# Fitting a nanobody to a Bacillales serine/threonine protein kinase

How do you cover a surface where charged groups, hydrogen-bonding groups and oily side chains lie side by side? Burying a nonpolar patch releases water, but burying a polar group is costly unless it finds a new partner. That is the problem posed by this site, built from helices and loops of a Bacillales serine/threonine protein kinase.

Target sequence, possibly a single domain: MKKVVIMGTKMIKCPGCGLTLPDQQIVLPNRYNATGECYQKYSELSTYTLNKQDIYFNHQHAIDTYSAQHSGSGMKNITTAYSLIGLYYAIEHGYTGKQVQHIHMLLSKQKYNWQGLQPPNKHYSITVYDVLKEEPGEKRDVMLRNWMDDVWNCWKDQHQWVRDIMKSLLK

Starting nanobody: QVQLQESGGGLVQAGGSLRLSCVASGRISDDDMMVWFRQAPGKERKFVAAIEDGFIMYAESVKGRFTISRDNAKNTVHLQMNSLKPEDTAVYYCHSMSQEGGLTYWGKGTQVTVSS

Structure prediction before any mutation:
């Protein structure tokens, strides 16, 4: 009987969130600090959040969470800042996705020069894949909220900056 | 400031095809998510298809019948609609979501009517 030697599965680790998946050589444009394999999971989640007939448009929360978790040298400063501001309003003020989008629209009229924000050094506890593994519906929606909380908490060193800049720009 | 204009709607018989286009009149990044939504009379607006960074998403009701594509050189997104059904009758809206913090824009819509 001939033995077939099976090489081990090559794995790739997402630099933004640490999610480790089999390497399928998925190419991702440089704006996310992420593997293509991680972004593919985010695209699958986006299909779920977009398919919900969500009059509040809570898909915006998934956008902000993923962007904040995968910030880095390829992401524009404004995108990182807006993602943190979106999480701030969603978590600390109970804003819907539509309300967050309105805040972003108001800020875009300010002609502000957004600073570069340093990503946290801490490991995230929750990835987009943890959200996807939950059954669609209430369980997944709760895990999405937990994901938002995890990312926002990892950015705690910027919480006061976000509060201060919002008071200055929107009073 | 971006303005979105849909075209290509009309009246078609069941089983027919239509091709919708959405042209942007301002700068849209290649990274922006472009989405088609539709709204039937008296109903909520529903997701149809999206494209972001070459990743394509479909509502289950249109999967296999509709194809979204993007022509970045022309600032245009297309929706090829095949095997149309009367249930596809709706106003179709083009929508963009900017990667610069989720700035969003809506087109005015184009009517699609599928007769039996």

Numbering is sequential along each chain, without an antibody scheme. All structures and binding changes here are computed predictions, and none is a laboratory measurement. Each candidate is made from the best design so far and compared with it.

## M33K

Does M33K, in CDR1, sacrifice binding strength?

Prediction: Yes, a great deal of it.

The binder's methionine rests against target L50. Lysine trades that contact for a hydrogen bond to target S46, which probably cannot repay the cost of placing a charge beside a hydrophobic patch. M33 stays.

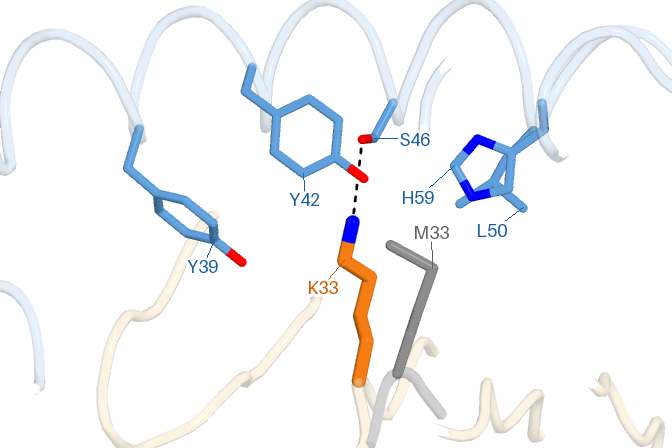
M33K, with the old side chain gray, the new one orange, and target residues including S46 and L50 blue. Dashes in these pictures mark polar contacts in a single prediction; the discussion ignores those that don't recur across predictions.

## E52S

How does E52S, in CDR2, look for binding?

Prediction: Poor; binding deteriorates sharply.

Glutamate forms a salt bridge with target R31 and a hydrogen bond to target Y39. Serine only grazes Y39, and binder D53 and Q99 also lose polar links to R31. Serine seems too short to support this network, so E52 stays.

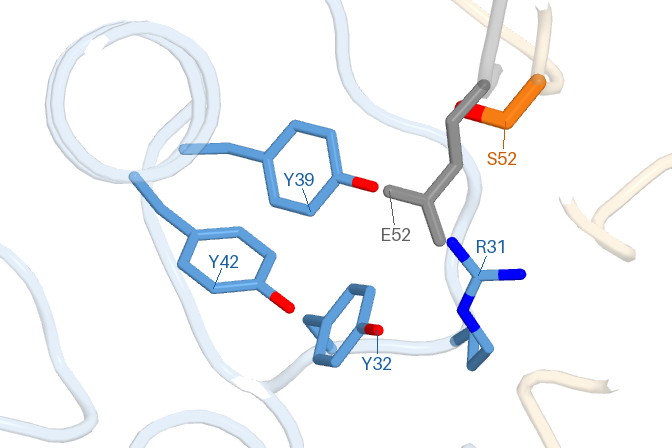
E52S beside target R31, Y32 and Y39.

## D31Q

What would you expect from D31Q in CDR1?

Prediction: Expect roughly unchanged binding.

Binder D31 lies against target R31 and pairs with its charge. Glutamine keeps the packing, with a backbone hydrogen bond in place of the salt bridge. That charge pair appears dispensable, but nothing is gained and D31 remains.

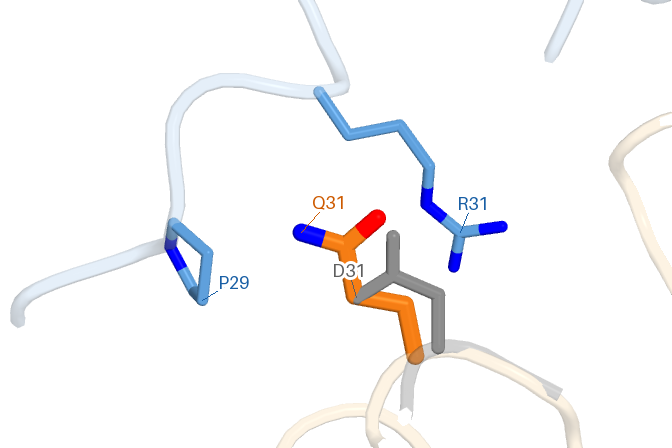
D31Q beside target P29 and R31.

## D53N

Does D53N, in CDR2, strengthen or weaken the complex?

Prediction: It does neither.

Aspartate sits against target P29 and forms a salt bridge with target R31, whereas asparagine merely brushes that loop. Binder E52 loses its bridge to R31 too, so these charge pairs may contribute less than their appearance suggests. D53 is retained.

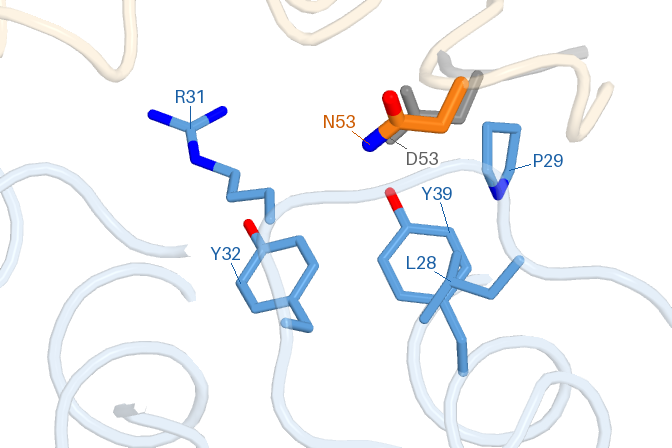
D53N among target L28, P29, R31, Y32 and Y39.

## F55I

Does F55I, in CDR2, cost binding strength?

Prediction: Yes, and the loss is large.

The phenylalanine ring nestles among target I26, Y39, Q40 and S43. With isoleucine, the binder cannot be placed reliably, so there are no new contacts to interpret. Hydrophobicity alone seems no substitute for a broad, flat ring. F55 stays.

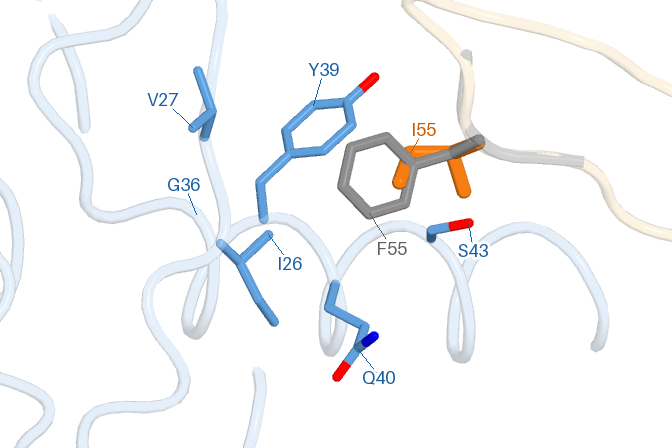
F55I laid onto the earlier design's pose, with target I26, Y39, Q40 and S43.

## D31L+D53R+E100D+G102L

How does D31L+D53R+E100D+G102L, spanning all three CDRs, look for binding?

Prediction: Poor; binding declines.

Binder L31 loses steady contact with the target, and R53 brings a positive charge close to target R31. In CDR3, D100 keeps the salt bridge to target K76, while L102 gains packing against target I63, T79, Y82, S83 and H104. Repulsion may outweigh that packing, though no mutation is isolated here. None is carried forward.

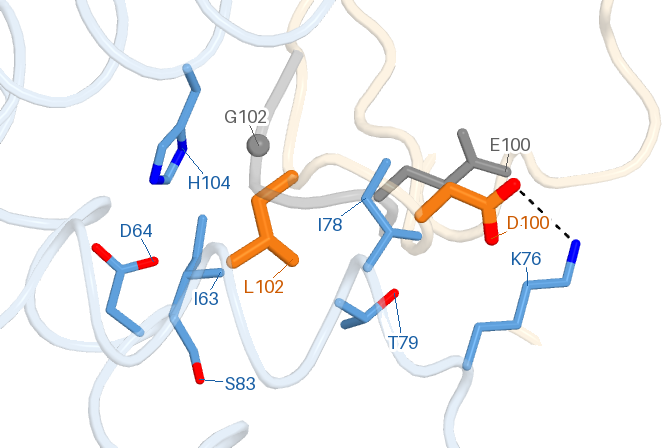
G102L and E100D with target I63, K76, T79, S83 and H104.

## E52W

What would you expect if the binder carried E52W?

Prediction: Expect much weaker binding.

Tryptophan still hydrogen-bonds to target Y39 and adds packing against target Y39, S43 and S46, while the salt bridge to target R31 goes. More contact need not mean a better fit: a bulky ring probably suits this polar spot badly. E52 stays.

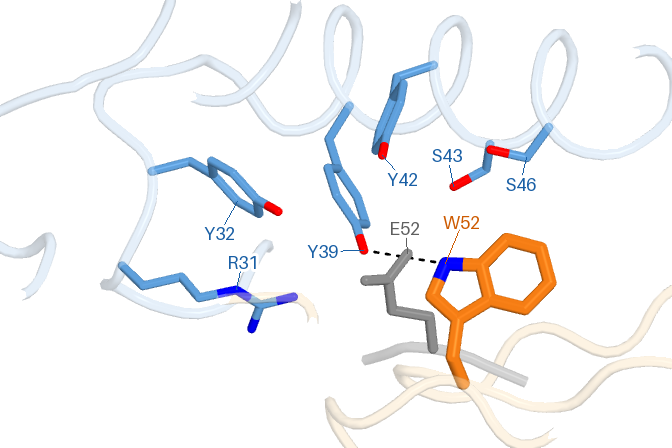
E52W among target R31, Y39, S43 and S46.

## Q99L

Does Q99L, in CDR3, strengthen or weaken the complex?

Prediction: It weakens it.

Glutamine hydrogen-bonds to target R31 and Y32 and has a backbone hydrogen bond with target T79. Leucine leans on R31 and T79 but makes none of those bonds, suggesting that the amide does more than fill space. Q99 is retained.

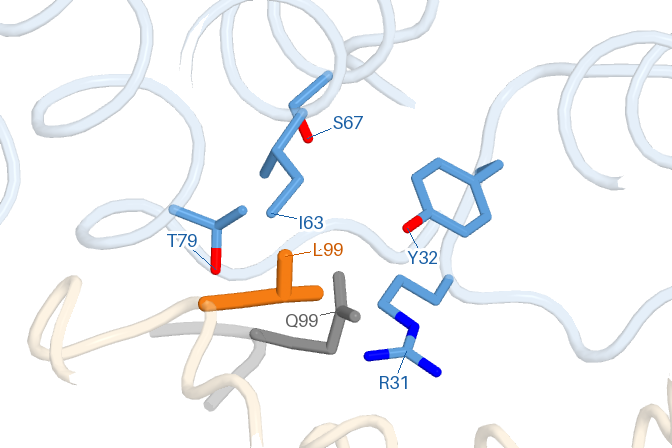
Q99L beside target R31, Y32 and T79.

## D31S+A50T+Y58S+L103V

Does D31S+A50T+Y58S+L103V sacrifice binding strength?

Prediction: Yes, heavily.

Binder S31 exchanges the salt bridge with target R31 for a backbone hydrogen bond. CDR2 positions 50 and 58 lose their faint contacts, and in CDR3 the shorter valine gives up leucine's packing against target M105 and S108. The whole pose shifts, so blame cannot be assigned to one mutation. The set is dropped.

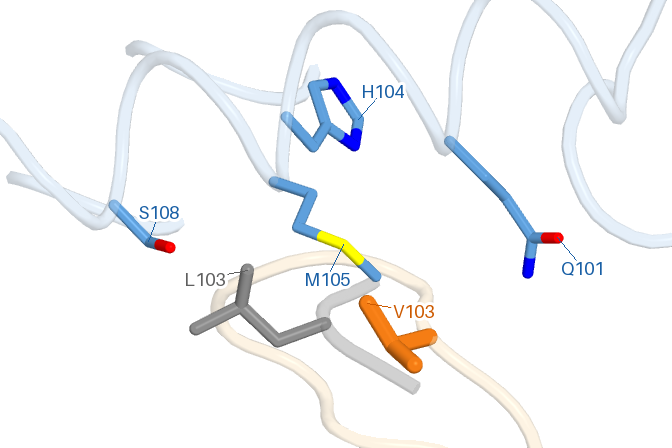
L103V with target Q101, H104, M105 and S108.

## F55N+Q99M+E100D+G101N

How does F55N+Q99M+E100D+G101N look for binding?

Prediction: Unfavorable; binding deteriorates.

Binder N55 touches target Y39 and hydrogen-bonds to S43, but loses the ring's contacts with I26 and Q40. Binder M99 lacks glutamine's hydrogen bonds. Meanwhile, binder D100 holds target K76 and T79, and N101 settles against target I78 and Y82. The losses plausibly outweigh the gains, and none of these mutations is kept.

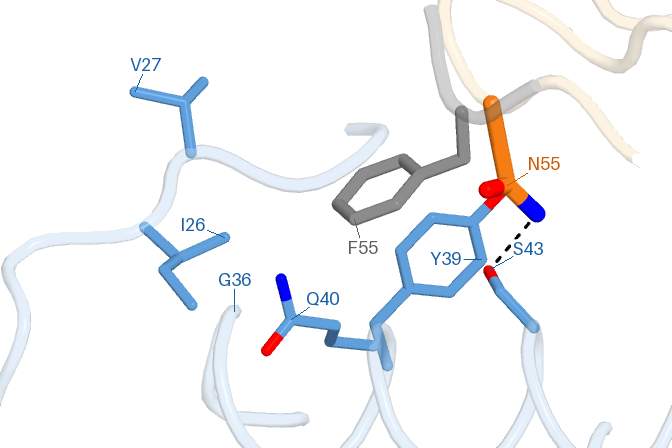
F55N among target I26, Y39, Q40 and S43.

## F55G

What would you expect from F55G?

Prediction: Expect far weaker binding.

Glycine removes the side chain that covers target I26, Y39, Q40 and S43, and no dependable pose emerges. Added backbone flexibility may contribute, but together with the isoleucine result this points to the ring as an anchor. F55 remains.

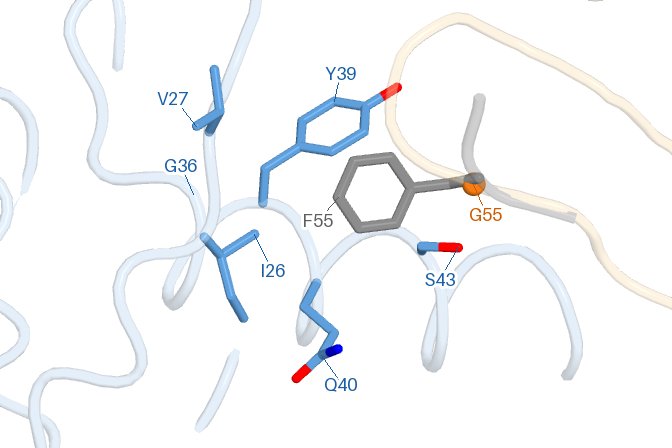
F55G laid onto the earlier design's pose, with target I26, Y39, Q40 and S43.

## G102T

Does G102T, in CDR3, strengthen or weaken the complex?

Prediction: It strengthens it.

Glycine only skims target Q60, Q101 and H104, while threonine fits against target Y82 and H104. Nearby, binder Q99 and E100 gain contacts, although L103 leaves target M105. A small branched side chain probably fills unused space and may steady the loop. G102T joins the best design so far.

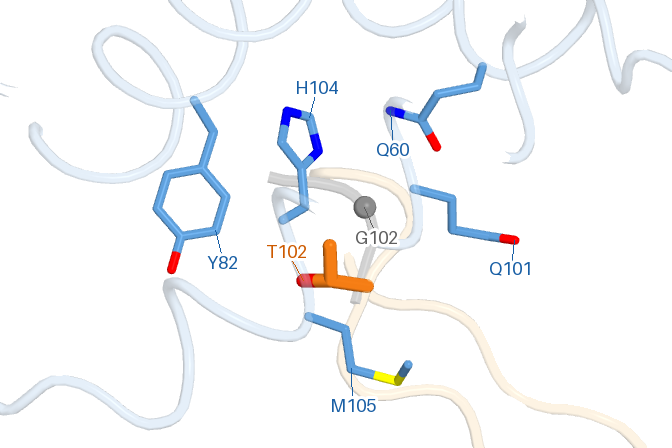
G102T with target Q60, Y82, Q101 and H104.

## G101T

Does adding G101T next door sacrifice binding strength?

Prediction: No, strength improves.

The binder's glycine makes a backbone hydrogen bond with target Q101. Threonine makes one with target H104 instead and lies against target I78 and Y82. Binder Q99 loses some packing, but covering this hydrophobic patch seems worth the price. Both threonines go forward.

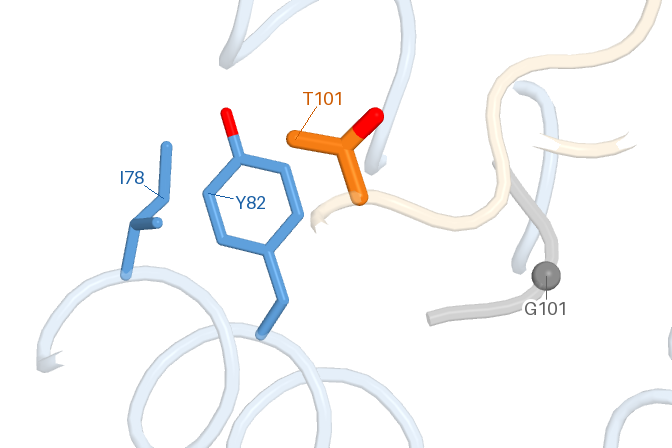
G101T beside target I78 and Y82, with the old binder laid onto the new pose.

## E52Q+M97I+E100D+T104R

How does E52Q+M97I+E100D+T104R look for binding?

Prediction: Promising; binding improves.

By now binder E52 has no salt bridge, and the similarly sized glutamine preserves its hydrogen bond to target Y39. In CDR3, I97 makes only glancing contact where methionine rested on target F57 and I63, and D100 keeps its links to target K76 and T79. Binder R104 lies along target Q101, which threonine scarcely reached. That extra reach may help, but the credit belongs to the group, and all four go forward.

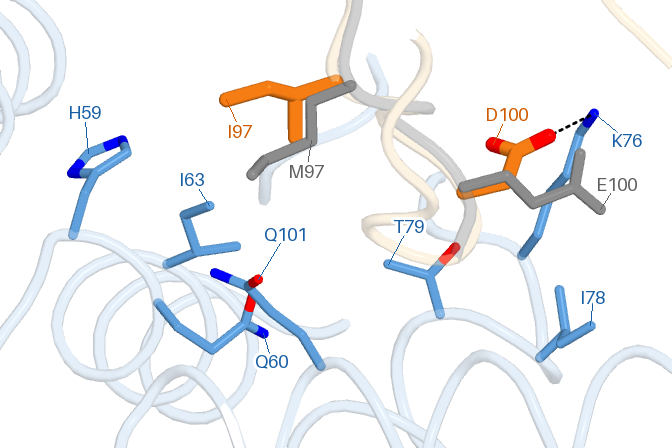
E100D and M97I with target H59, I63, K76 and T79.

## D31E

What would you expect if D31E were now applied?

Prediction: Expect about the same binding.

The longer acid still rests against target R31 but loses the salt bridge, while binder D53 gains a hydrogen bond to target Y39. As with glutamine here, the charge pair seems optional. D31 stays.

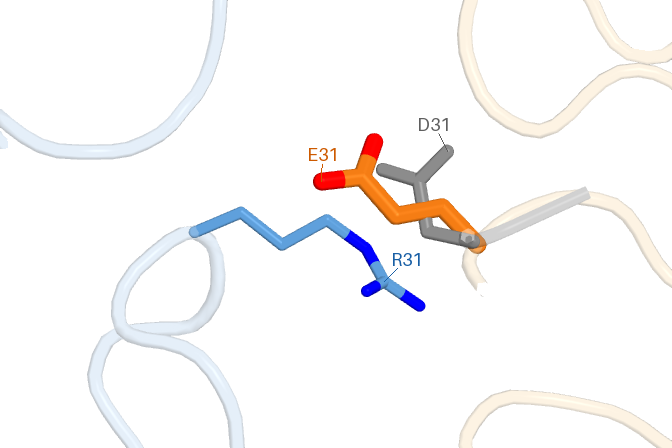
D31E beside target R31.

## D100R

Does D100R strengthen or weaken the complex?

Prediction: Neither, despite the reversed charge.

The salt bridge to target K76 disappears, but arginine finds packing against target I78, and the backbone hydrogen bond with target T79 survives. Its long, flexible chain may offer nonpolar contact while keeping the charge clear of K76. D100 is retained.

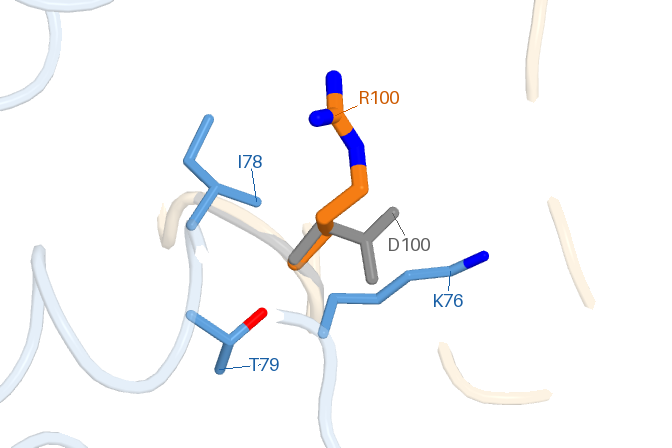
D100R with target K76, I78 and T79.

## R104Y

Does R104Y sacrifice binding strength?

Prediction: Yes, strength is lost.

Tyrosine keeps arginine's contact with target Q101 and adds target M105, but binder T102 no longer rests against target H104. The loop may be disturbed, though with other gains elsewhere the contacts do not clearly explain the result. R104 stays.

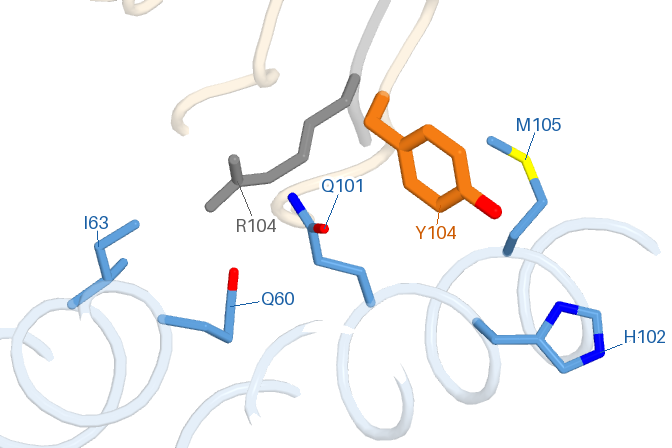
R104Y with target Q60, Q101 and M105.

## The resulting design

The best design overall is E52Q+M97I+E100D+G101T+G102T+T104R. It is predicted to bind far better than the starting nanobody, with a confidently modelled interface.

Final sequence: QVQLQESGGGLVQAGGSLRLSCVASGRISDDDMMVWFRQAPGKERKFVAAIQDGFIMYAESVKGRFTISRDNAKNTVHLQMNSLKPEDTAVYYCHSISQDTTLRYWGKGTQVTVSS

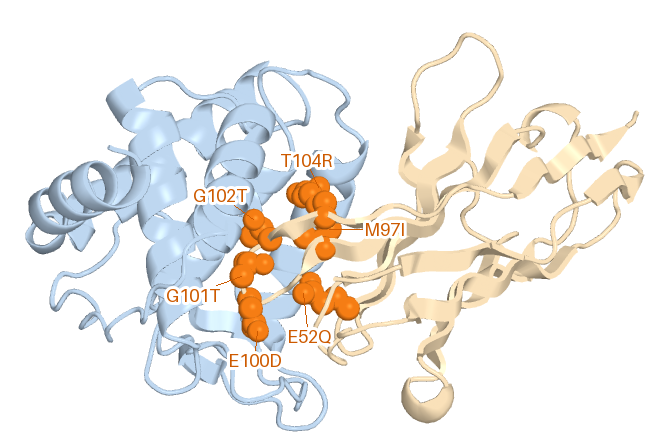
The whole final complex, with the target pale blue, the binder pale orange, and side chains that differ from the start as orange spheres.

## What does this target want from a binder?

In CDR2, the predictions favor phenylalanine at binder position 55, spread over target I26, Y39, Q40 and S43. At binder position 52 they favor a slender polar side chain, glutamate or glutamine, long enough to hydrogen-bond to target Y39.

In CDR3, they favor glutamine at 99 for bonding to target R31 and Y32, and threonines at 101 and 102 to meet target I78, Y82 and H104. These threonines are the only gains traced to single mutations. Arginine is preferred to tyrosine at binder position 104. Binder L103, against target M105 and S108, looks worth keeping, although it is changed only within a group.

Individual salt bridges at binder positions 31, 53 and 100 appear negotiable. The predictions argue against lysine at binder position 33, a very short or bulky residue at 52, loss of the ring at 55, a nonpolar residue at 99 and, less certainly, a positive charge at 53 facing target R31.